Nanobody substitutions on the helical face of a Cellvibrionaceae globin

The surface covered by this nanobody, on a globin from Cellvibrionaceae, is mostly helical, with exposed hydrophobic side chains among acidic and polar ones and a short loop at one edge. All the structures here are predictions, and every verdict on binding was computed from them rather than measured.

Target sequence: MSHTKSQKMEEILELAANALGDITSLVLREFYQRCPEAKEMFSNLSYGNSTNLEASMVDAALYCMMNWIDRPLDVTSKLENAVPLHDYWNVPVEYCVKFQRAVFDVIKRAIEDQELHEFLGEIQQELVSTIENVSKVES

Starting nanobody: QVQLVESGGGLVQAGGSLRLSCAASGISFRLSSMAWYRQDPGKQRALVARILLFNFTSYDDSVKGRFTISRDNAKNTVHLQMNSLKPEDTAVYYCNAFDWDSYQDYWGQGTQVTVSS

This is the structural model for those sequences.
Amino acid sequence: MSHTKSQKMEEILELAANALGDITSLVLREFYQRCPEAKEMFSNLSYGNSTNLEASMVDAALYCMMNWIDRPLDVTSKLENAVPLHDYWNVPVEYCVKFQRAVFDVIKRAIEDQELHEFLGEIQQELVSTIENVSKVES
Amino acid sequence: QVQLVESGGGLVQAGGSLRLSCAASGISFRLSSMAWYRQDPGKQRALVARILLFNFTSYDDSVKGRFTISRDNAKNTVHLQMNSLKPEDTAVYYCNAFDWDSYQDYWGQGTQVTVSS
């Protein structure tokens, strides 16, 4: 019985969770190394305590990865309405692209199986490209 | 009706341990991210630990290596094992659930943790 794309993503997320555990610290280190200005921005948006915002952003990124395959329109809609969905996110949309990419990169490093690694790279390209397209939409 | 009921708080001496528990009902527990927050007087609630979908975890830097969050999907409970407690860990601790099925946050009533010198 062949694995569906959804089953492969679930396996990837379970493998990464078992290997990494505390993913938020790893993602934030990766993200802030790429976007150091974002650390002060997120601190200001959260009135000096960014821990809740940061954890919520990781949680949202994982949601997008989990649901991209079966619910791409739902994921797209949530990305387009990030501010209404989560007031305490209050994160500029362009940083959602960069943050999602950091999450993929951290998870990808935890995957040793060649087939799963390649699959994750394909989904990364699809989801990141979609986020970039949403980020260019003018109201 | 959603309920989150915390237990396991109390008074403990510095260096001691406590285990907080949160029993959840009325939510899609398997589709919920569960968390523990703390609140100090006059401040906003601050994340202590979160257990995400697929059991990814997230910890505040001040508790890493000392606190462990876990969940039991069969019993609809989330736990916070608090080791090597310090007086600065004294606070009211709240259970939180974000139910990804309903897109709703839910909060418990809180449990007091007091760490004496």
């Amino acid at each position: 019985m062949s694995h569906t794309k959804s089953q492969k993503m679930e396996e990837i997320l379970e493998l990464a969770a078992n290997a990494l555990g505390d993913i938020t610290s790893l993602v934030l280190r990766e993200f802030y190394q790429r976007c150091p200005e974002a650390k002060e921005m997120f601190s200001n948006l959260s009135y000096g305590n960014s821990t809740n915002l940061e954890a919520s952003m990781v949680d949202a990124a994982l949601y997008c990865m989990m649901n991209w395959i079966d619910r791409p329109l739902d994921v797209t809609s949530k990305l387009e309405n990030a501010v209404p969905l989560h007031d305490y996110w209050n994160v500029p949309v362009e940083y959602c692209v960069k943050f999602q990419r950091a999450v993929f990169d951290v998870i990808k490093r935890a995957i040793e199986d060649q087939e799963l690694h390649e699959f994750l790279g394909e989904i990364q390209q699809e989801l990141v490209s979609t986020i970039e397209n949403v980020s260019k939409v003018e109201s | 009706q959603v309920q989150l009921v915390e237990s396991g708080g109390g008074l403990v001496q510095a260096g001691g341990s406590l285990r907080l528990s949160c029993a959840a009902s009325g939510i899609s527990f398997r589709l919920s991210s569960m968390a523990w927050y703390r609140q100090d007087p006059g401040k906003q609630r601050a994340l202590v630990a979160r257990i995400l979908l697929f059991n990814f975890t997230s910890y505040d830097d001040s508790v890493k290596g000392r606190f462990t969050i876990s969940r039991d999907n069969a019993k609809n409970t989330v736990h916070l094992q608090m080791n090597s407690l310090k007086p600065e860990d004294t606070a009211v601790y709240y259970c939180n659930a974000f139910d990804w099925d309903s897109y709703q946050d839910y909060w418990g009533q809180g449990t007091q943790v007091t760490v004496s010198s």

Residues are numbered sequentially along each chain, not by an antibody scheme. At the start, the nanobody's CDR2 laid Leu52, Phe54 and Phe56 across a target patch that included Leu13, Ala17, Ile23, Val58, Leu62 and Met66. Ser33 of CDR1 and Trp100 of CDR3 both hydrogen-bonded to the target's Asp59. Each trial altered the best nanobody so far, called the template, and was compared with it.

The first trial changed tryptophan 100 to tyrosine, and predicted affinity fell sharply. The tryptophan had rested against the target's Asp59, Ala60 and Tyr63 while hydrogen-bonding to Asp59. Tyrosine has a smaller ring and carries its donor in a different place, so it may have been unable to do both jobs. The variant could not be placed reliably on the target.

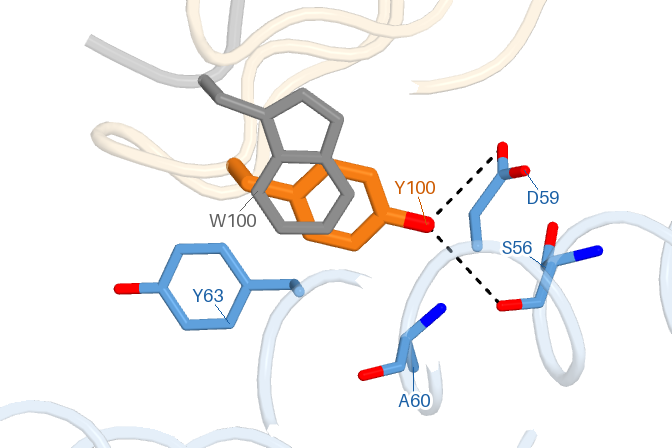
Tryptophan 100 to tyrosine near the target's Ser56, Asp59, Ala60 and Tyr63, with the old side chain gray, the new one orange and target residues blue. Each close-up shows one of several predicted models, with close polar atoms joined by dashes; only those that persist from model to model count as bonds in the text.

Trial 2, phenylalanine 56 to tyrosine, was predicted to bind far more weakly. The phenylalanine had sat among the target's Leu13, Ala16, Ala17, Ile23 and Leu62, all nonpolar. No trustworthy complex emerged for the variant, but a hydroxyl in such surroundings would probably give up water without finding a partner.

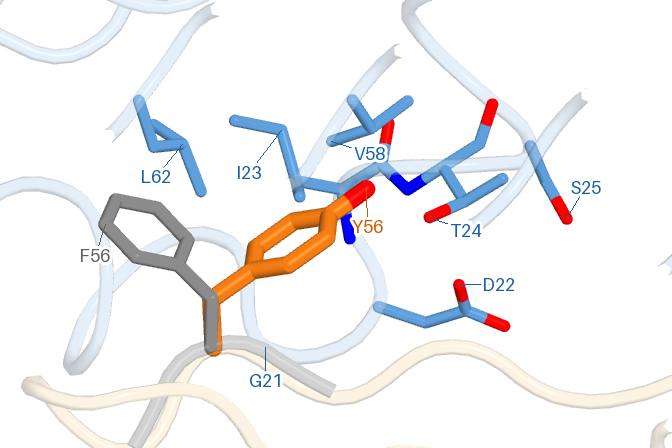
Phenylalanine 56 to tyrosine, overlaid on the template's pose, near the target's Asp22, Ile23, Val58 and Leu62.

Trial 3 combined serine 33 to histidine with phenylalanine 54 to asparagine and scored far below the template. The serine had bonded to the target's Asp59, and the phenylalanine had lain against its Glu10, Leu13 and Met66. Histidine might have crowded Asp59, and asparagine offers little hydrophobic surface, but the binding mode was uncertain and neither substitution could be blamed individually.

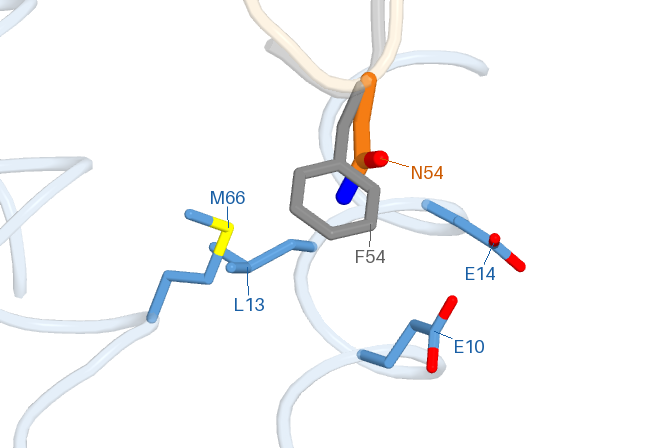
Phenylalanine 54 to asparagine, overlaid on the template's pose, near the target's Glu10, Leu13, Glu14 and Met66.

In trial 4, tyrosine 103 to threonine raised predicted affinity. The CDR3 tyrosine had leaned on the target's Lys78, whereas threonine only grazed Lys78 and Pro84. The nanobody's Trp100 gained contact with the target's Leu85, while its Thr57 lost a backbone hydrogen bond to the target's Gly21. Removing the bulky ring may have let CDR3 settle better. This variant became the template.

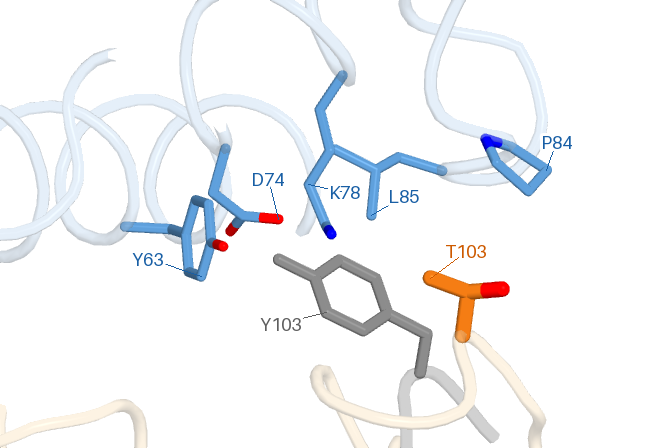
Tyrosine 103 to threonine near the target's Lys78, Pro84 and Leu85.

Tryptophan 100 to arginine, in trial 5, was predicted to impair binding severely. Arginine could in principle pair with the target's Asp59, but its flexible, charged side chain is a poor replacement for a broad ring spread over Ala60, Tyr63 and Leu85. That remained an inference, because the variant had no dependable placement.

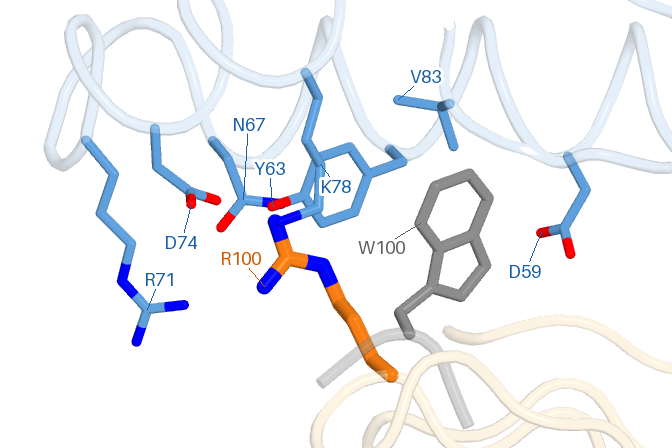
Tryptophan 100 to arginine, overlaid on the template's pose, near the target's Asp59, Tyr63, Asp74 and Lys78.

Trial 6 took phenylalanine 56 to arginine, and predicted affinity dropped steeply. Again the complex could not be modelled with confidence. Setting a charge among the target's Leu13, Ile23 and Leu62 should be costly, and, as with tyrosine, the likely trouble was a polar group in a hydrophobic site.

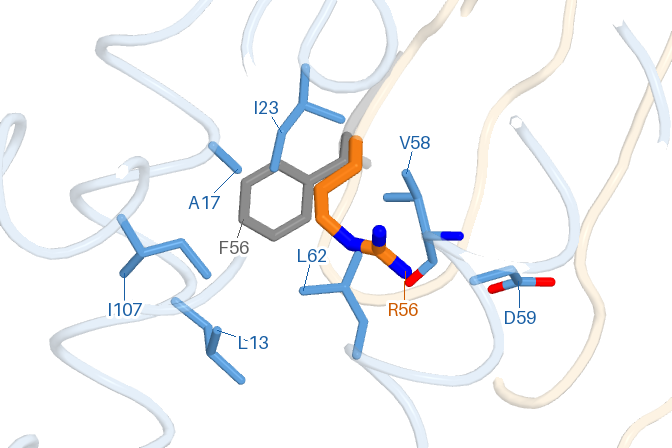
Phenylalanine 56 to arginine, overlaid on the template's pose, near the target's Leu13, Ala17, Ile23 and Leu62.

Trial 7, tryptophan 100 to phenylalanine, scored far below the template. Phenylalanine is aromatic but covers less surface and cannot hydrogen-bond to the target's Asp59, and no convincing arrangement was found for it. Taken with tyrosine and arginine, this suggested that the site needed the indole's breadth and its donor together.

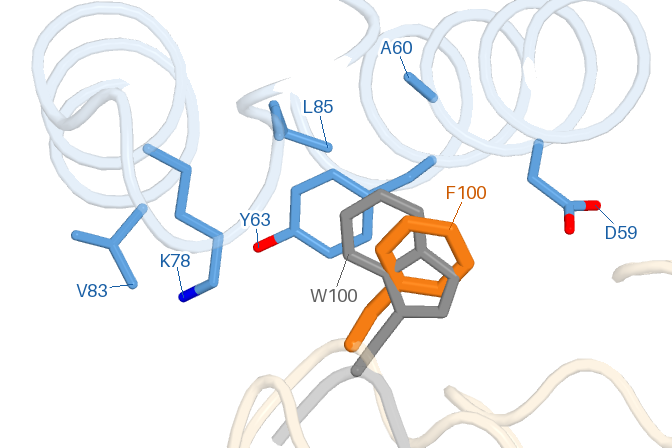
Tryptophan 100 to phenylalanine near the target's Asp59, Ala60, Tyr63 and Leu85.

Trial 8 paired phenylalanine 54 to lysine with aspartate 105 to glutamate and was predicted to weaken binding. Lysine formed salt bridges with the target's Glu10 and Glu14 and still touched Leu13, but gave up the ring's contact with Met66. In CDR3, the aspartate had just brushed the target's His86, and glutamate found no lasting partner. The nanobody's Thr57 regained its bond to Gly21, but its Lys64 lost a salt bridge to the target's Asp22 and its Trp100 left Leu85. Exposed salt bridges often yield little in water, which may be why the new ones did not offset the losses.

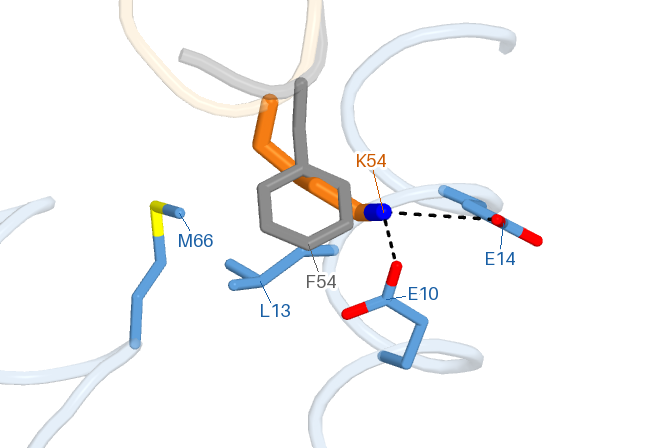
Phenylalanine 54 to lysine near the target's Glu10, Leu13, Glu14 and Met66.

Trial 9 paired leucine 31 to phenylalanine with aspartate 105 to glutamate and was predicted to strengthen binding. The CDR1 leucine had made no consistent contact, but the ring reached the target's Tyr63, Met66 and Asn67. New hydrogen bonds ran from the backbones of the nanobody's Leu53 and Thr57 to the target's Asp59 and Gly21, respectively, and from its Asp101 to Tyr63. Meanwhile its Phe54, Phe56 and Trp100 lost contact with the target's Glu10, Leu13 and Leu85, in that order. Because Glu105 again stayed clear of the target, the ring was the likelier cause, although it was not tested alone. Both substitutions entered the template.

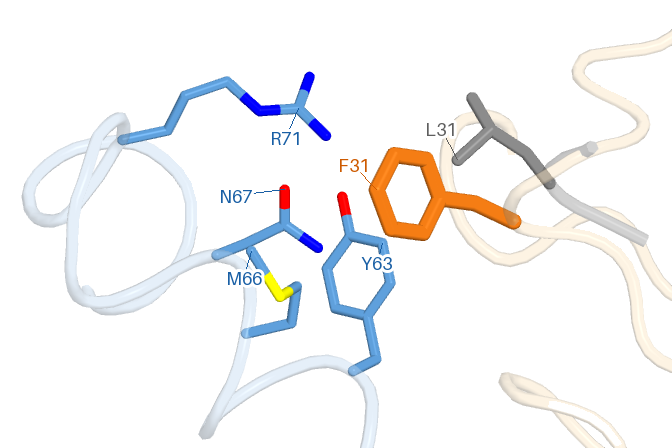
Leucine 31 to phenylalanine near the target's Tyr63, Met66, Asn67 and Arg71.

With phenylalanine 54 to tyrosine, in trial 10, predicted affinity fell a long way. The phenylalanine now lay on the target's Leu13, Leu62 and Met66, and tyrosine traded Leu62 for Glu10 and Glu14. The nanobody's Leu53 picked up Met66 and its Phe56 regained Leu13, but the Leu53 backbone lost its bond to Asp59. The longer side chain may have displaced CDR2, though these changes hardly accounted for so large a fall.

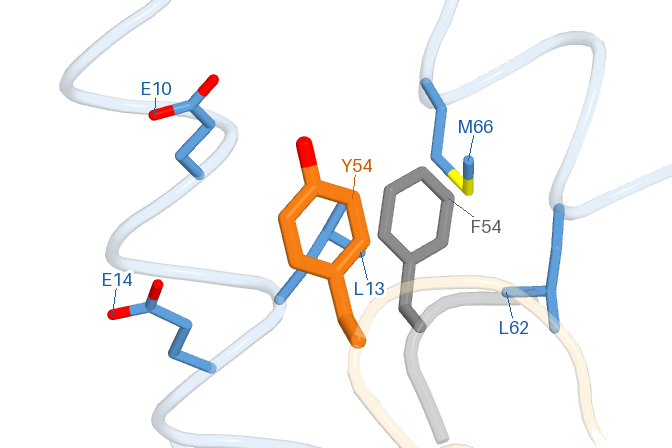
Phenylalanine 54 to tyrosine near the target's Glu10, Leu13, Glu14, Leu62 and Met66.

Trial 11, leucine 52 to aspartate, was predicted to bind much more weakly. Leucine had nestled against the target's Val58 and Asp59, and its replacement put a negative charge beside that same Asp59. The nanobody's Arg50 formed a salt bridge with Asp59, but the bonds from its Trp100 and Leu53 disappeared, and its Phe31 came off the target's Met66. Repulsion probably upset the network around the target's aspartate.

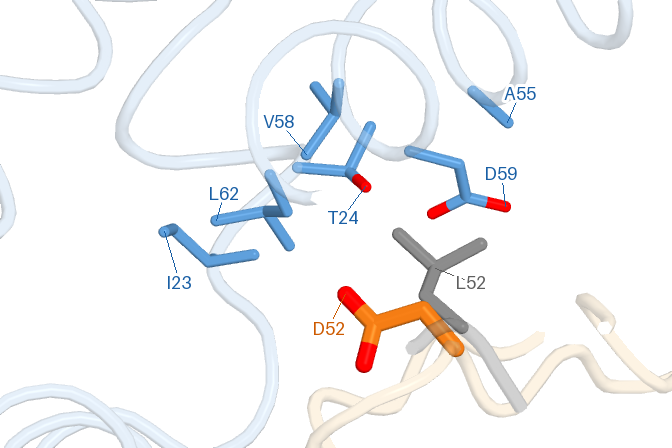
Leucine 52 to aspartate near the target's Ala55, Val58, Asp59 and Leu62.

Phenylalanine 54 to leucine, in trial 12, lowered predicted affinity. Leucine kept the target's Leu13 and Met66 but did not reach Leu62. The nanobody's Arg50 gained a salt bridge to Asp59 and its Leu53 met Met66, while its Thr57 lost the backbone bond to Gly21. Staying hydrophobic was apparently not enough, perhaps because Leu62 was left less well covered.

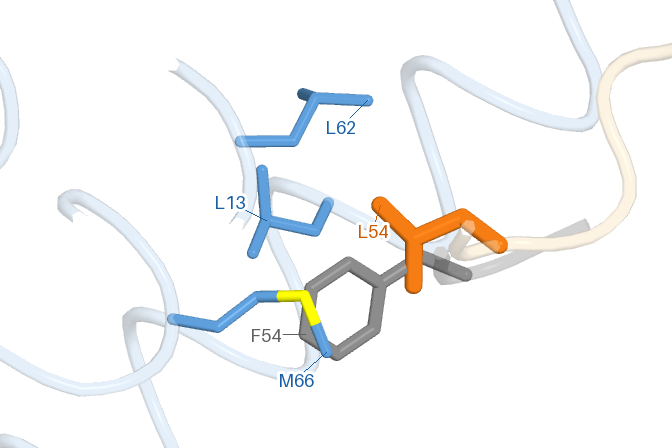
Phenylalanine 54 to leucine near the target's Leu13, Leu62 and Met66.

Trial 13 changed phenylalanine 54 to glycine and scored above the template. Glycine only skimmed the target's Leu13, Ala17 and Met66, but its neighbours took over: the nanobody's Leu53 settled onto Leu62 and Met66, and its Phe56 returned to Leu13. The tyrosine and leucine variants had shown some of these gains, but in neither did Leu53 take up Leu62. The extra room or backbone freedom of glycine may have let the loop fit more closely. The glycine was carried forward.

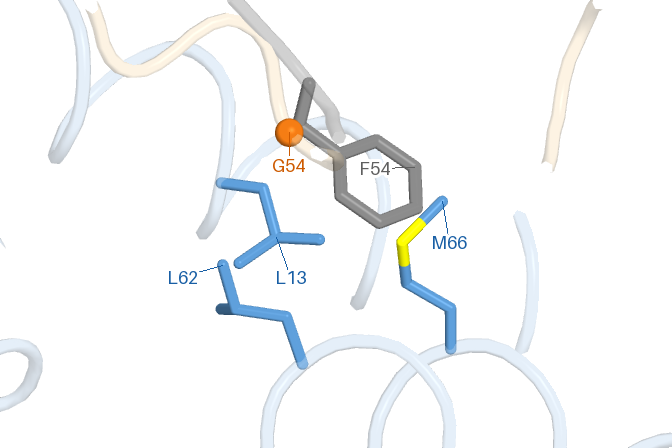
Phenylalanine 54 to glycine near the target's Leu13, Leu62 and Met66.

Trial 14 combined phenylalanine 31 to leucine with arginine 50 to threonine, and predicted affinity fell. Where the ring had covered the target's Tyr63, Met66 and Asn67, leucine made only glancing contact with Tyr63, Asn67 and Arg71. Threonine lost the arginine's hydrogen bond to the target's Asn52 and its contact with Ala55. The nanobody's Leu52 gained Leu62, but its Trp100 left the target's Ser56 and its Asp101 no longer bonded to Tyr63. Either substitution could have been responsible.

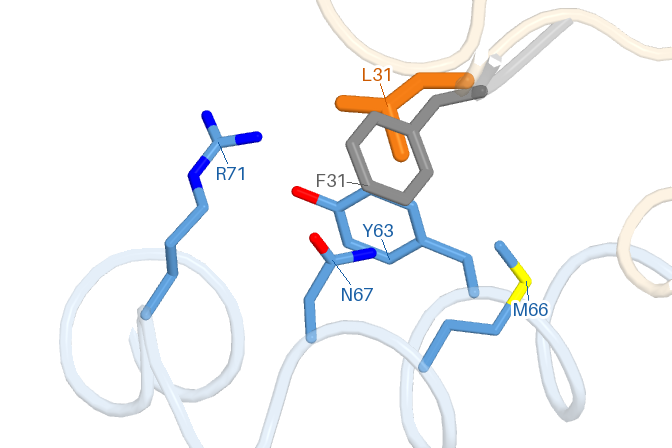
Phenylalanine 31 to leucine near the target's Tyr63, Met66, Asn67 and Arg71.

In trial 15, phenylalanine 31 to tyrosine left predicted affinity essentially unchanged. Both rings lay against the target's Tyr63, Met66 and Asn67, so this partly polar site seemed to accept a hydroxyl without rewarding it. The template kept phenylalanine.

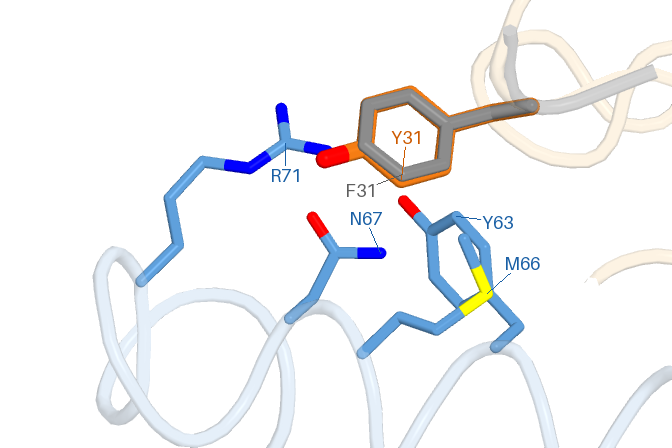
Phenylalanine 31 to tyrosine near the target's Tyr63, Met66, Asn67 and Arg71.

Trial 16, leucine 53 to phenylalanine, was predicted to impair binding greatly. The ring touched the target's Asp59, Tyr63 and Met66, but lost leucine's contact with Leu62 and the backbone bond to Asp59. The nanobody's Phe31 moved off Tyr63 and Met66 onto Arg71, suggesting that the rings competed for the same space. The nanobody's Arg50 also lost its bond to Asn52, and new contacts from its Leu52 to Leu62 and its Lys64 to Asp22 did not compensate.

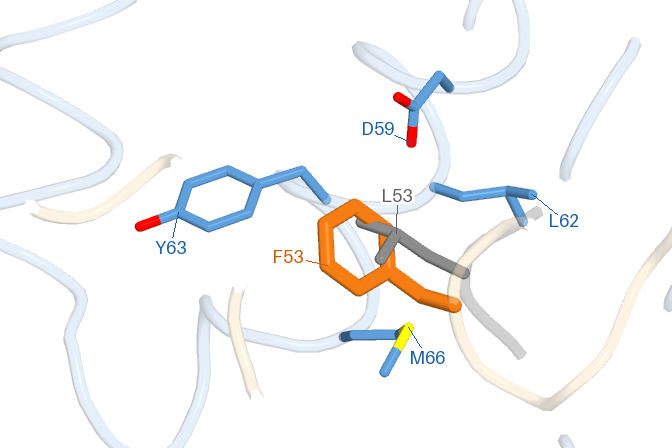
Leucine 53 to phenylalanine near the target's Asp59, Leu62, Tyr63 and Met66.

The best design was therefore that of trial 13, carrying leucine 31 to phenylalanine, phenylalanine 54 to glycine, tyrosine 103 to threonine and aspartate 105 to glutamate. It was predicted to bind far more tightly than the starting nanobody, through a confidently modelled interface.

Final nanobody: QVQLVESGGGLVQAGGSLRLSCAASGISFRFSSMAWYRQDPGKQRALVARILLGNFTSYDDSVKGRFTISRDNAKNTVHLQMNSLKPEDTAVYYCNAFDWDSTQEYWGQGTQVTVSS

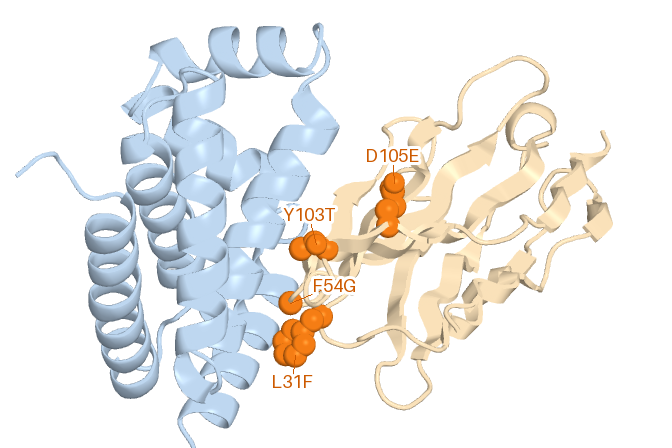
The final complex, with the target pale blue, the nanobody pale orange and the side chains that differ from the start as orange spheres.

Overall, the predictions favored a binder that surrounded the target's Asp59 with hydrogen bonds, here from Ser33, Trp100 and the Leu53 backbone, and covered the hydrophobic surface beside it. On the nanobody, that meant tryptophan at 100, phenylalanine at 56 against the target's Leu13, Ile23 and Leu62, leucines at 52 and 53, and probably an aromatic ring at 31 over the target's Tyr63 and Met66. Glycine at 54 and threonine at 103 were preferred to the original rings. Polar links completed the modelled interface, though none was tested alone: the nanobody's Arg30 to Glu10, Arg50 to Asn52, the Thr57 backbone to Asp22, and Asp101 to Tyr63, Arg71 and Lys78. The predictions argued against replacing the nanobody's Trp100, adding a polar group at 56, crowding 53 with a ring, or placing a negative charge at 52 beside the target's Asp59.